# Mutating a minibinder against YceD

The binder covers a surface of YceD, the large ribosomal RNA subunit accumulation protein from Alcaligenaceae, where exposed hydrophobic side chains lie among many acidic ones. Every structure and binding outcome here comes from computation, and none from experiment.

Target sequence: MHGYPPHIDAIEFARREQEIVGEFNVHRFQRLLEGLPRQPDSSMVQYKLIGSRGLDGSPRLSLSVQANVVLECQRCLGDLGLDIDHQVTLELVRQESELDQDDLEDDDPDAPEKILGSPKFDVGELIEDELILEVPYVPKHEACTVDATVSAEGSADPPEAAQRPSPFAVLGQLKAKSK

Starting binder, 68 residues in three helices: QNSIGEYQFFINFVERYLRRYEGQSSDWYELLRMYRKLMRIIETASAKKIRKLMRDMLFVIREIDRAN

Here is the predicted structure of the unmutated complex.
Amino acid sequence: MHGYPPHIDAIEFARREQEIVGEFNVHRFQRLLEGLPRQPDSSMVQYKLIGSRGLDGSPRLSLSVQANVVLECQRCLGDLGLDIDHQVTLELVRQESELDQDDLEDDDPDAPEKILGSPKFDVGELIEDELILEVPYVPKHEACTVDATVSAEGSADPPEAAQRPSPFAVLGQLKAKSK
Amino acid sequence: QNSIGEYQFFINFVERYLRRYEGQSSDWYELLRMYRKLMRIIETASAKKIRKLMRDMLFVIREIDRAN
Repeated sequence: MHGYPPHIDAIEFARREQEIVGEFNVHRFQRLLEGLPRQPDSSMVQYKLIGSRGLDGSPRLSLSVQANVVLECQRCLGDLGLDIDHQVTLELVRQESELDQDDLEDDDPDAPEKILGSPKFDVGELIEDELILEVPYVPKHEACTVDATVSAEGSADPPEAAQRPSPFAVLGQLKAKSK
Repeated sequence: QNSIGEYQFFINFVERYLRRYEGQSSDWYELLRMYRKLMRIIETASAKKIRKLMRDMLFVIREIDRAN
């Protein structure tokens, strides 16, 4: 059992069909936590990473991650725990140009998503990225215990527009630079 | 069917990088291009396509972090 995951040679890890299993404190994840309320000091992330090869011989990583993260309930503004139990299989590619194929619909929908493999692949960043992808923004208790009258009176509780205008204004300004 | 609110945590995460590193590298401009694409397709594309784009954006963000 590992603690915080090591760097690996991703392609070689997959070729050799290696496995690492570990757990570590969520506070190692600075990018993830920047967007979250405080987490309990004892909060852990558990992971398993397995190297494999697809039927076509392509190198793959299969990641399993479990964590409980505290979010802010958007109805009552109190703490809300989210249990994440996430599994993904990713295909490793050797060149960034293979990642630019994001786009068109003519690719096999059953093919695993692709990431760049490297000789010093940061497994911790991979786990953090997968957790960032799993966090919803608008989490709510099914029943808030803090203030039932607030939930009853929220006629526009979730912003039906669902967004803030300021990100678009920033985009307008940056558009002028892209010429 | 997707809603923009479902992905807003990720969107906020990307917007922090766009503000923090504004215009400093080719990777930043690539991230901006991908952000614009995400906002264009987020309500109509499949969840798989959205997540693929988001994962590709996270790769670019890691390159920005490595440069700084």

Binder helices 1 and 3 meet the target helix carrying Ile132 and Leu133. Helix 2 reaches target Asp102 and, in the target's C-terminal tail, Leu171. Each variant is made by mutating the best design so far.

## 1. Met54→Arg

Met54, in binder helix 3, rests on target Leu133. Evaluation of Met54→Arg predicts that it helps binding, and it is kept.

Arginine still lies against Leu133 and adds a hydrogen bond to its backbone. The likely advantage is a side chain with both a nonpolar stem and a polar tip. Binder Phe10 also gains contact with target Ile132.

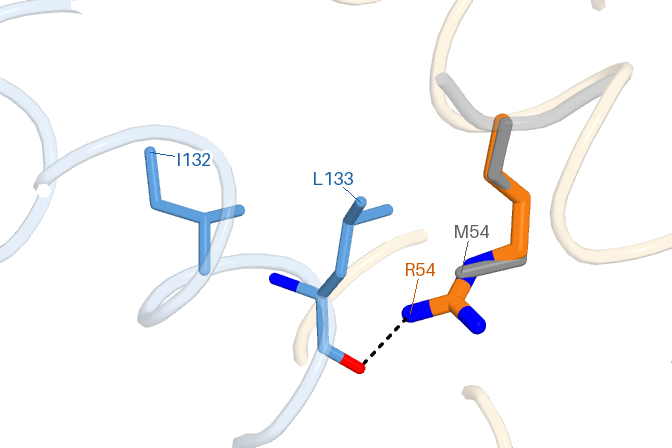
Met54→Arg beside target Ile132 and Leu133, with the old side chain gray, the new one orange and target residues blue. Throughout, dashed lines are the polar contacts of just the one model drawn; the text follows the consensus of the predictions, so the two can differ.

## 2. Glu6→Gln

Glu6, in helix 1, shares a backbone-to-backbone hydrogen bond with target Tyr137. Scoring places Glu6→Gln level with the best design so far in predicted binding, so it is not adopted.

Glutamine only grazes target residues 135–138. The hydrogen bond is lost, apparently at little net cost.

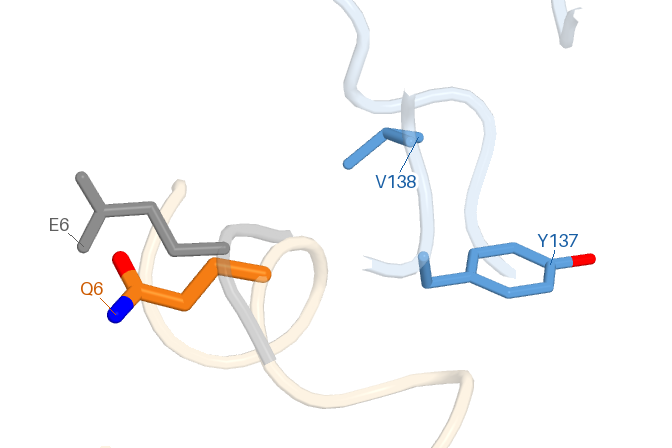
Glu6→Gln beside target Tyr137 and Val138.

## 3. Arg36→Glu

Arg36, in helix 2, leans on target Leu171. Bearing Arg36→Glu, the binder is predicted to bind more strongly, and the mutation carries forward.

Glutamate meets target Phe168 instead. Helix 1 loses some tail contacts, while binder Arg16 and Arg66 gain salt bridges to target Glu34 and Glu125, respectively. The benefit may therefore be indirect.

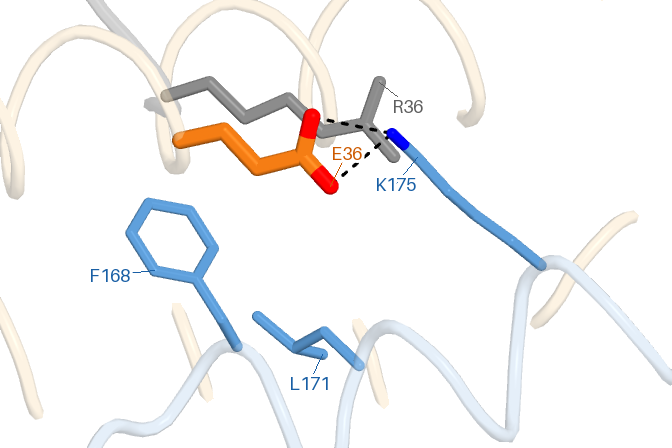
Arg36→Glu with target Phe168, Leu171 and Lys175.

## 4. Lys52→Arg

Lys52, in helix 3, hydrogen-bonds to the backbone of target Asp100 and pairs with target Asp102. Lys52→Arg neither helps nor hurts predicted binding, and lysine stays.

Arginine gives up both links and merely brushes target Leu99 and Glu113. Positive charge near this acidic region may matter more than a particular pairing.

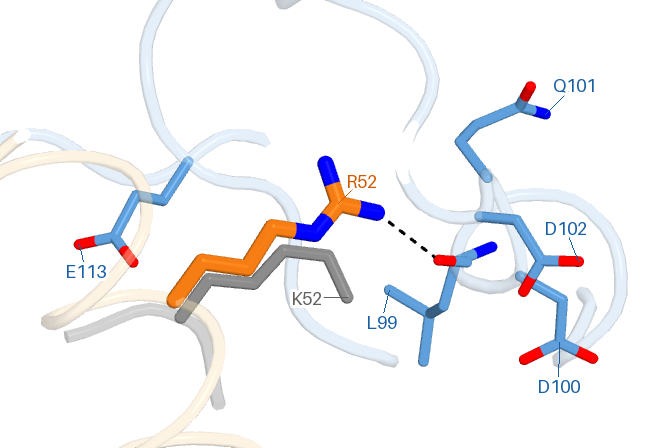
Lys52→Arg with target Leu99, Asp100, Asp102 and Glu113.

## 5. Glu6→Gln, Glu30→Arg, Glu63→Lys

Binder Glu6 contacts target Tyr137, while Glu30 in helix 2 and Glu63 in helix 3 have no lasting partners. The prediction places this variant above the best design so far, and all three mutations are kept.

Arg30 forms salt bridges with target Glu96 and Asp100, and Lys63 also pairs with Glu96. Gln6 makes only faint contact. The charge reversals plausibly suit this acidic patch, although neither is tested alone.

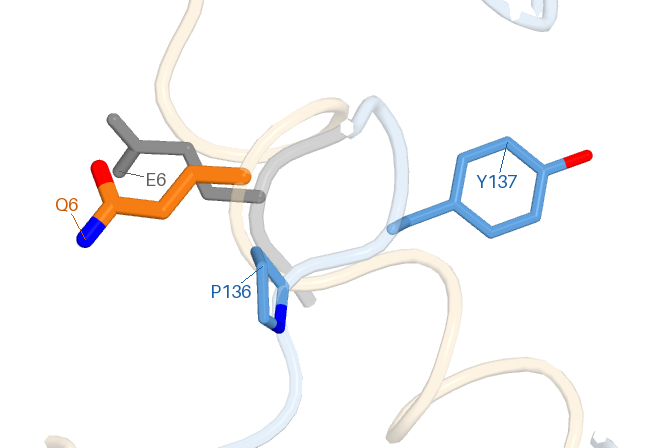
Glu6→Gln near target Pro136 and Tyr137.

## 6. Phe9→Lys

Phe9, in helix 1, nestles among target Gly35, Leu36, Ile132 and Val135. With Phe9→Lys, the binder is predicted to bind far less strongly, and phenylalanine stays.

Lysine finds no stable partner, and binder Phe10 and Phe13 lose their contacts with target Leu133 and Ile132. A charged tip probably cannot settle in this hydrophobic pocket.

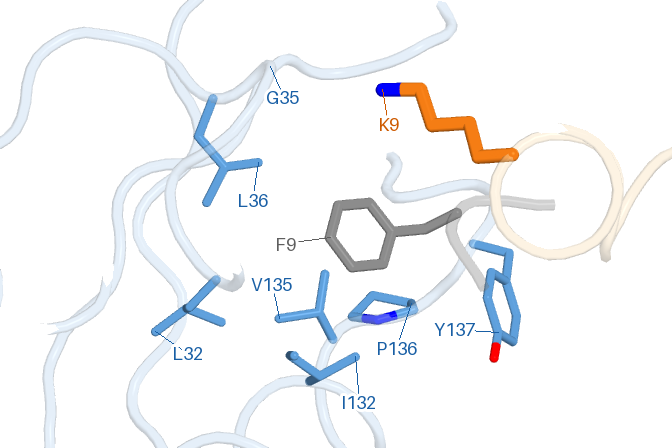
Phe9→Lys with target Gly35, Leu36, Ile132 and Val135.

## 7. Ile4→Leu

Ile4, early in helix 1, touches target Ala161. Ile4→Leu is computed to make no appreciable difference to binding and is set aside.

Leucine holds no persistent contact, suggesting that the one with Ala161 contributes little.

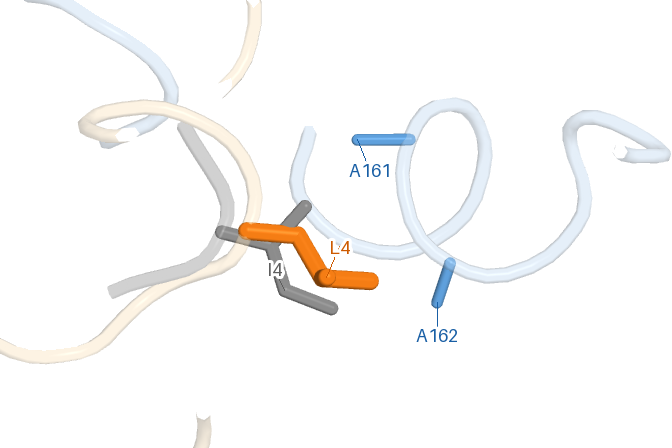
Ile4→Leu near target Ala161 and Ala162.

## 8. Phe9→Ile

Binder Phe9 spans the pocket from target Gly35 and Leu36 to Ile132 and Val135. Predicted binding puts Phe9→Ile far below the best design so far, and it is dropped.

Isoleucine reaches only Val135, and binder Phe10, Phe13 and Tyr17 lose contacts too. Hydrophobicity alone seems insufficient, since a shorter, branched side chain lacks the ring's reach and flat face.

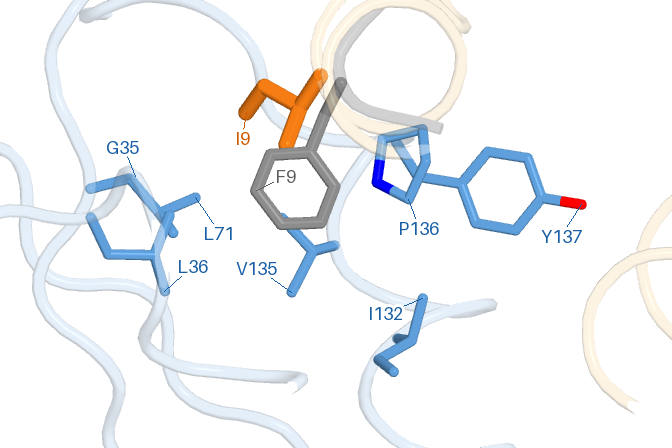
Phe9→Ile with target Gly35, Leu36, Ile132 and Val135.

## 9. Ile4→Arg

Binder Ile4 still sits against target Ala161. Carrying Ile4→Arg, the binder has much the same predicted strength, so isoleucine remains.

Arginine skims target Arg164, Pro165 and Ser166, consistent with a tolerant position at the rim.

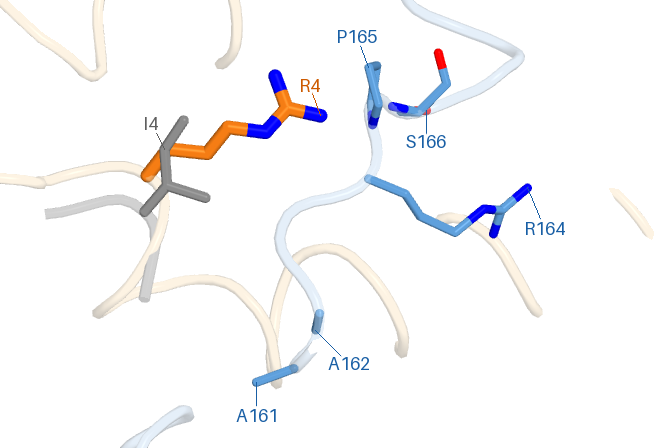
Ile4→Arg near target Ala161, Arg164, Pro165 and Ser166.

## 10. Gln6→Arg

Binder Gln6 lightly touches target Pro136 and Tyr137. On evaluation, Gln6→Arg neither raises nor lowers predicted binding, and it is not kept.

The backbone hydrogen bond to Tyr137 returns. As in variant 2, this bond appears to count for little.

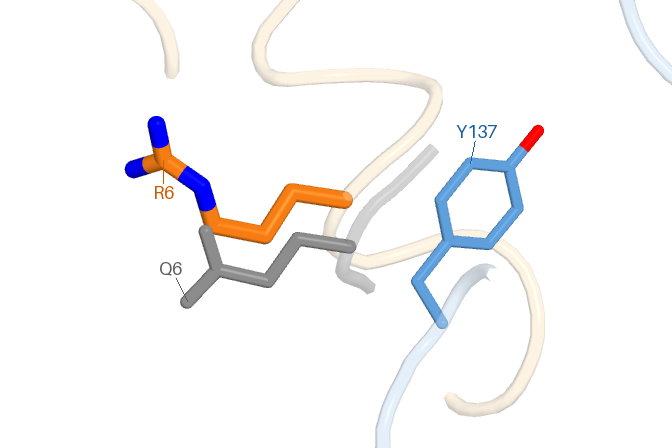
Gln6→Arg beside target Tyr137.

## 11. Arg33→Glu

Arg33, in helix 2, has no regular target partner. Modelled binding for Arg33→Glu is level with the best design so far, which stands.

Glutamate has no partner either, which may explain why the charge reversal is tolerated. The binder shifts, and its Leu32 leaves target Phe168 without evident cost.

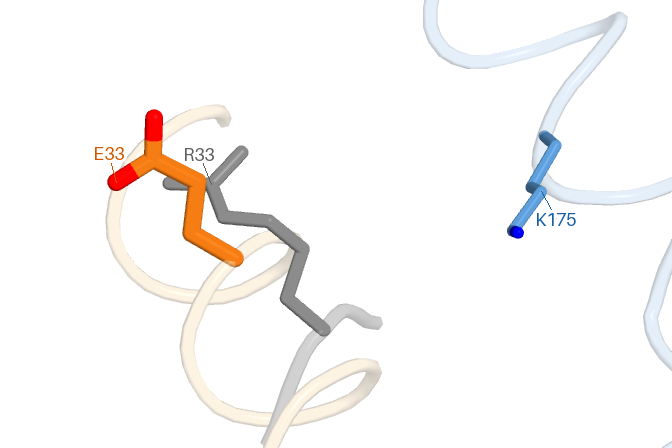
Arg33→Glu with target Lys175.

## 12. Glu22→Lys, Arg33→Gly

Glu22, in a binder loop, lies on target Leu171, while binder Arg33 remains unengaged. With both mutations, the binder is expected to bind about as strongly, and neither is kept.

Lys22 touches target Leu174 and hydrogen-bonds to the backbone of target Gln173, while Gly33 has no partner. The binder shifts, and its Lys37 loses a salt bridge to target Asp103, so gains and losses may cancel.

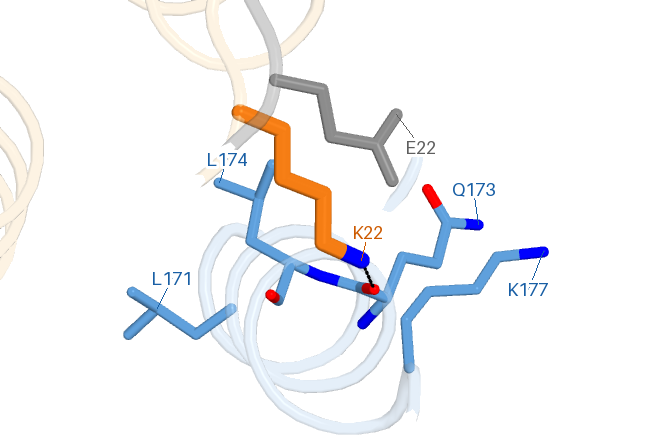
Glu22→Lys near target Leu171, Gln173 and Leu174.

## 13. Glu15→Tyr, Leu18→Asn, Lys48→Ser

Glu15 and Leu18, in helix 1, contact target Phe168. Lys48, in helix 3, hydrogen-bonds to the target backbone at Asp108, Pro109 and Ala111. Together the mutations hurt predicted binding and are discarded.

Tyr15 meets target Pro165 and Pro167, and Asn18 also meets Pro167. Ser48 scarcely reaches the loop that lysine held. Those lost hydrogen bonds are a plausible cause, though the three effects cannot be separated.

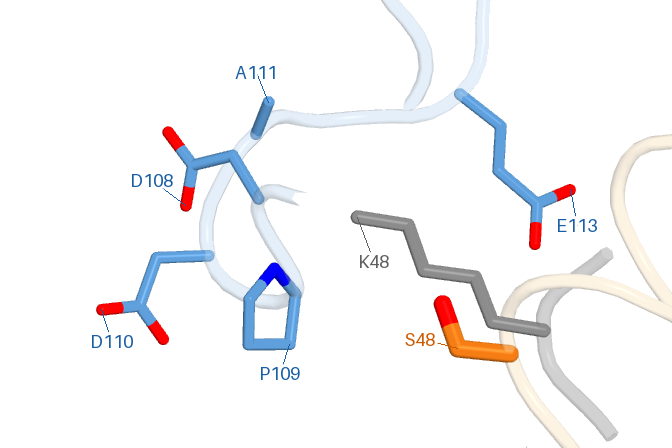
Lys48→Ser with target Asp108, Pro109, Ala111 and Glu113.

## 14. Phe9→Tyr, Phe13→Leu

Binder Phe9 occupies the hydrophobic pocket, and Phe13, one turn along helix 1, touches target Arg31 and Ile132. Scoring predicts stronger binding for this pair than for the best design so far, and both mutations carry forward.

Tyr9 retains contact with target Leu36, Ile132 and Val135 and adds a hydrogen bond to the backbone of target Leu32. Leu13 still meets Ile132, and binder Arg16 gains a hydrogen bond to the backbone of target Glu34. The hydroxyl may anchor the ring while leucine makes room, but neither mutation is isolated.

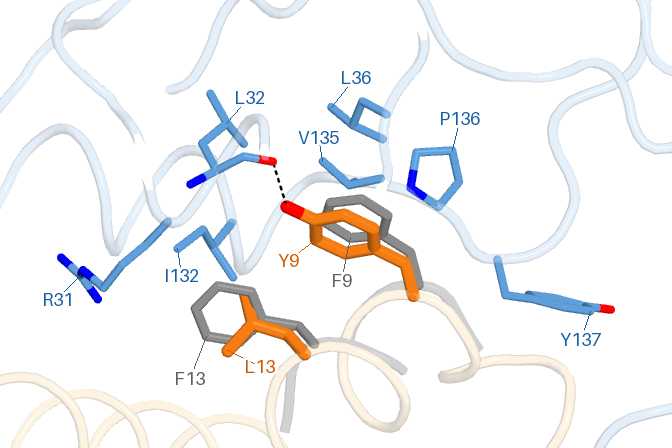
Phe9→Tyr and Phe13→Leu with target Arg31, Leu32, Leu36, Ile132 and Val135.

## 15. Ile4→Arg, Lys52→Arg

Binder Ile4 now lacks a lasting contact, while Lys52 touches target Asp102 and hydrogen-bonds to the backbone of target Leu99. Bearing both arginines, the binder has about the same predicted strength, and neither is adopted.

Arg4 grazes target Gln173 and Lys175, and Arg52 rests on target Glu113. Both positions again appear tolerant.

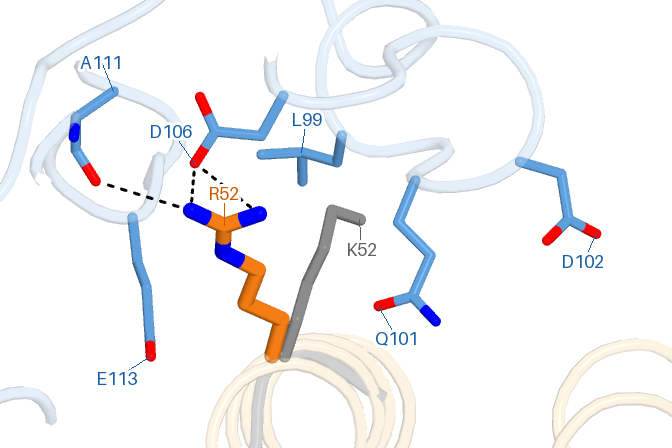
Lys52→Arg near target Leu99, Asp102 and Glu113.

## 16. Ile4→Phe, Tyr9→Phe, Glu22→Pro

Binder Tyr9 fills the pocket and bonds to the backbone of target Leu32, while Ile4 and Glu22 have no settled partners. The combination is predicted to hurt binding and is dropped.

Phe9 fills the pocket without that hydrogen bond, and binder Arg16 loses its bond to the backbone of target Glu34. Phe4 and Pro22 stay unengaged. This supports a role for the hydroxyl, although the other mutations may contribute, for example if proline strains the loop.

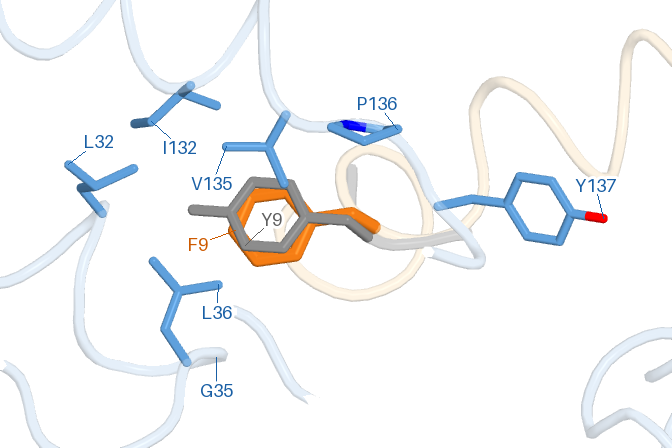
Tyr9→Phe with target Leu32, Leu36, Ile132 and Val135.

## 17. Gln8→Arg, Glu15→His, Arg19→Leu

In helix 1, Gln8 lies against target Tyr137, while Glu15 and Arg19 brush the target's tail. Computed binding places this variant level with the best design so far, which is retained.

Arg8 meets target Pro167, His15 meets Pro167 and Val170, and Leu19 meets Val170 and Leu174. The tail's contacts vary between models, so it may be too mobile to reward extra packing.

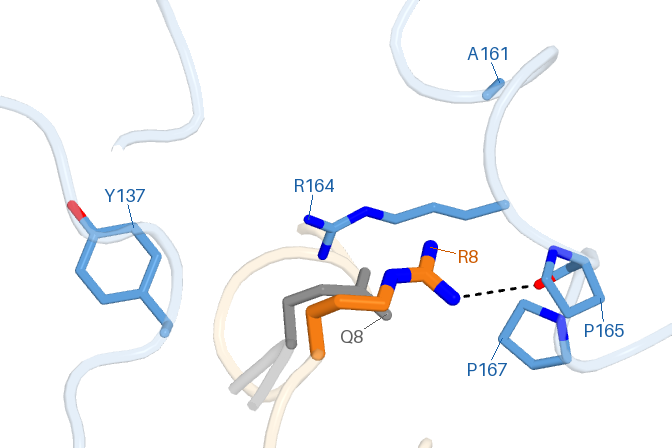
Gln8→Arg near target Tyr137, Arg164 and Pro167.

## 18. Lys49→Phe, Arg54→Pro, Arg66→Leu

In helix 3, Lys49 grazes target Asp103, Arg54 rests on target Leu133, and Arg66 pairs with target Glu125. With these mutations, the binder is predicted to bind far less strongly, and none is kept.

Phe49 and Leu66 find no partners, Pro54 hardly reaches Leu133, and the binder shifts. Proline probably distorts the helix, and removing three positive charges may weaken attraction to the acidic surface. Each mutation's share is unknown.

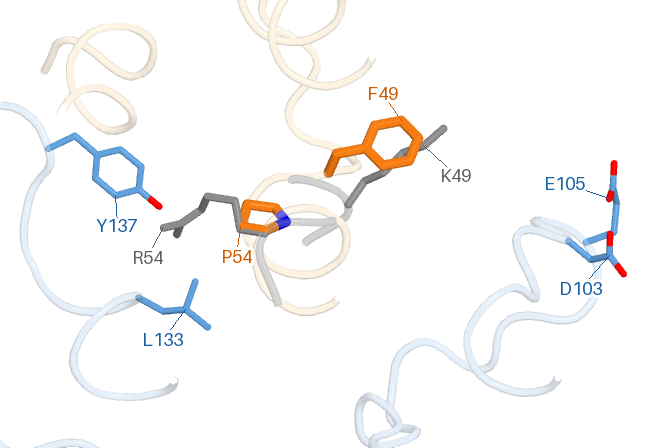
Arg54→Pro and Lys49→Phe with target Asp103, Glu105, Leu133 and Tyr137.

## The final design

Variant 14 is the best overall, with far better predicted binding than the start and a confidently modelled interface. It carries Glu6→Gln, Phe9→Tyr, Phe13→Leu, Glu30→Arg, Arg36→Glu, Met54→Arg and Glu63→Lys.

Final sequence: QNSIGQYQYFINLVERYLRRYEGQSSDWYRLLRMYEKLMRIIETASAKKIRKLRRDMLFVIRKIDRAN

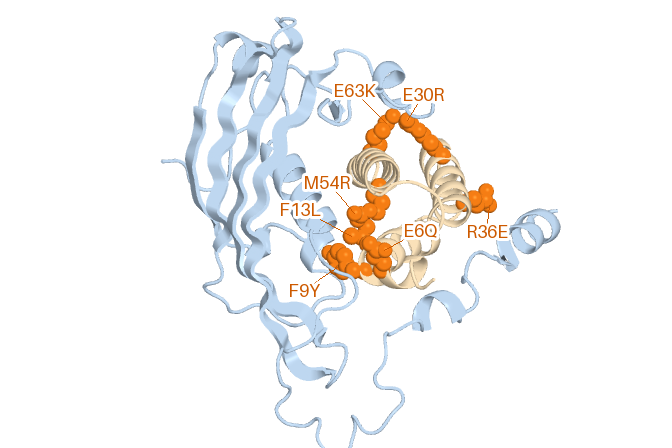
The final complex, with the target pale blue, the binder pale orange and side chains that differ from the start as orange spheres.

## What this target wants

The predictions favor an aromatic ring at binder position 9, in the pocket formed by target Leu36, Ile132 and Val135. Tyrosine, paired with leucine at 13, fares best. Binder Phe10, Leu58 and the stem of Arg54 cover target Ile132 and Leu133.

Around this core, the models favor long, positive side chains. Binder Arg30 and Lys63 pair with target Glu96, Arg66 pairs with target Glu125, and Lys48 holds a target loop by its backbone, though all four are tested only in combinations. Binder arginines 16, 20, 51, 55 and 62, never mutated, supply further salt bridges. The preference is local, since glutamate fares better than arginine at 36.

Binder positions 4, 6, 33 and 52 tolerate change, and extra contact with the target's tail brings no clear predicted gain. The predictions argue against lysine or isoleucine at 9 and, less directly, against placing proline in helix 3 or stripping away its basic side chains.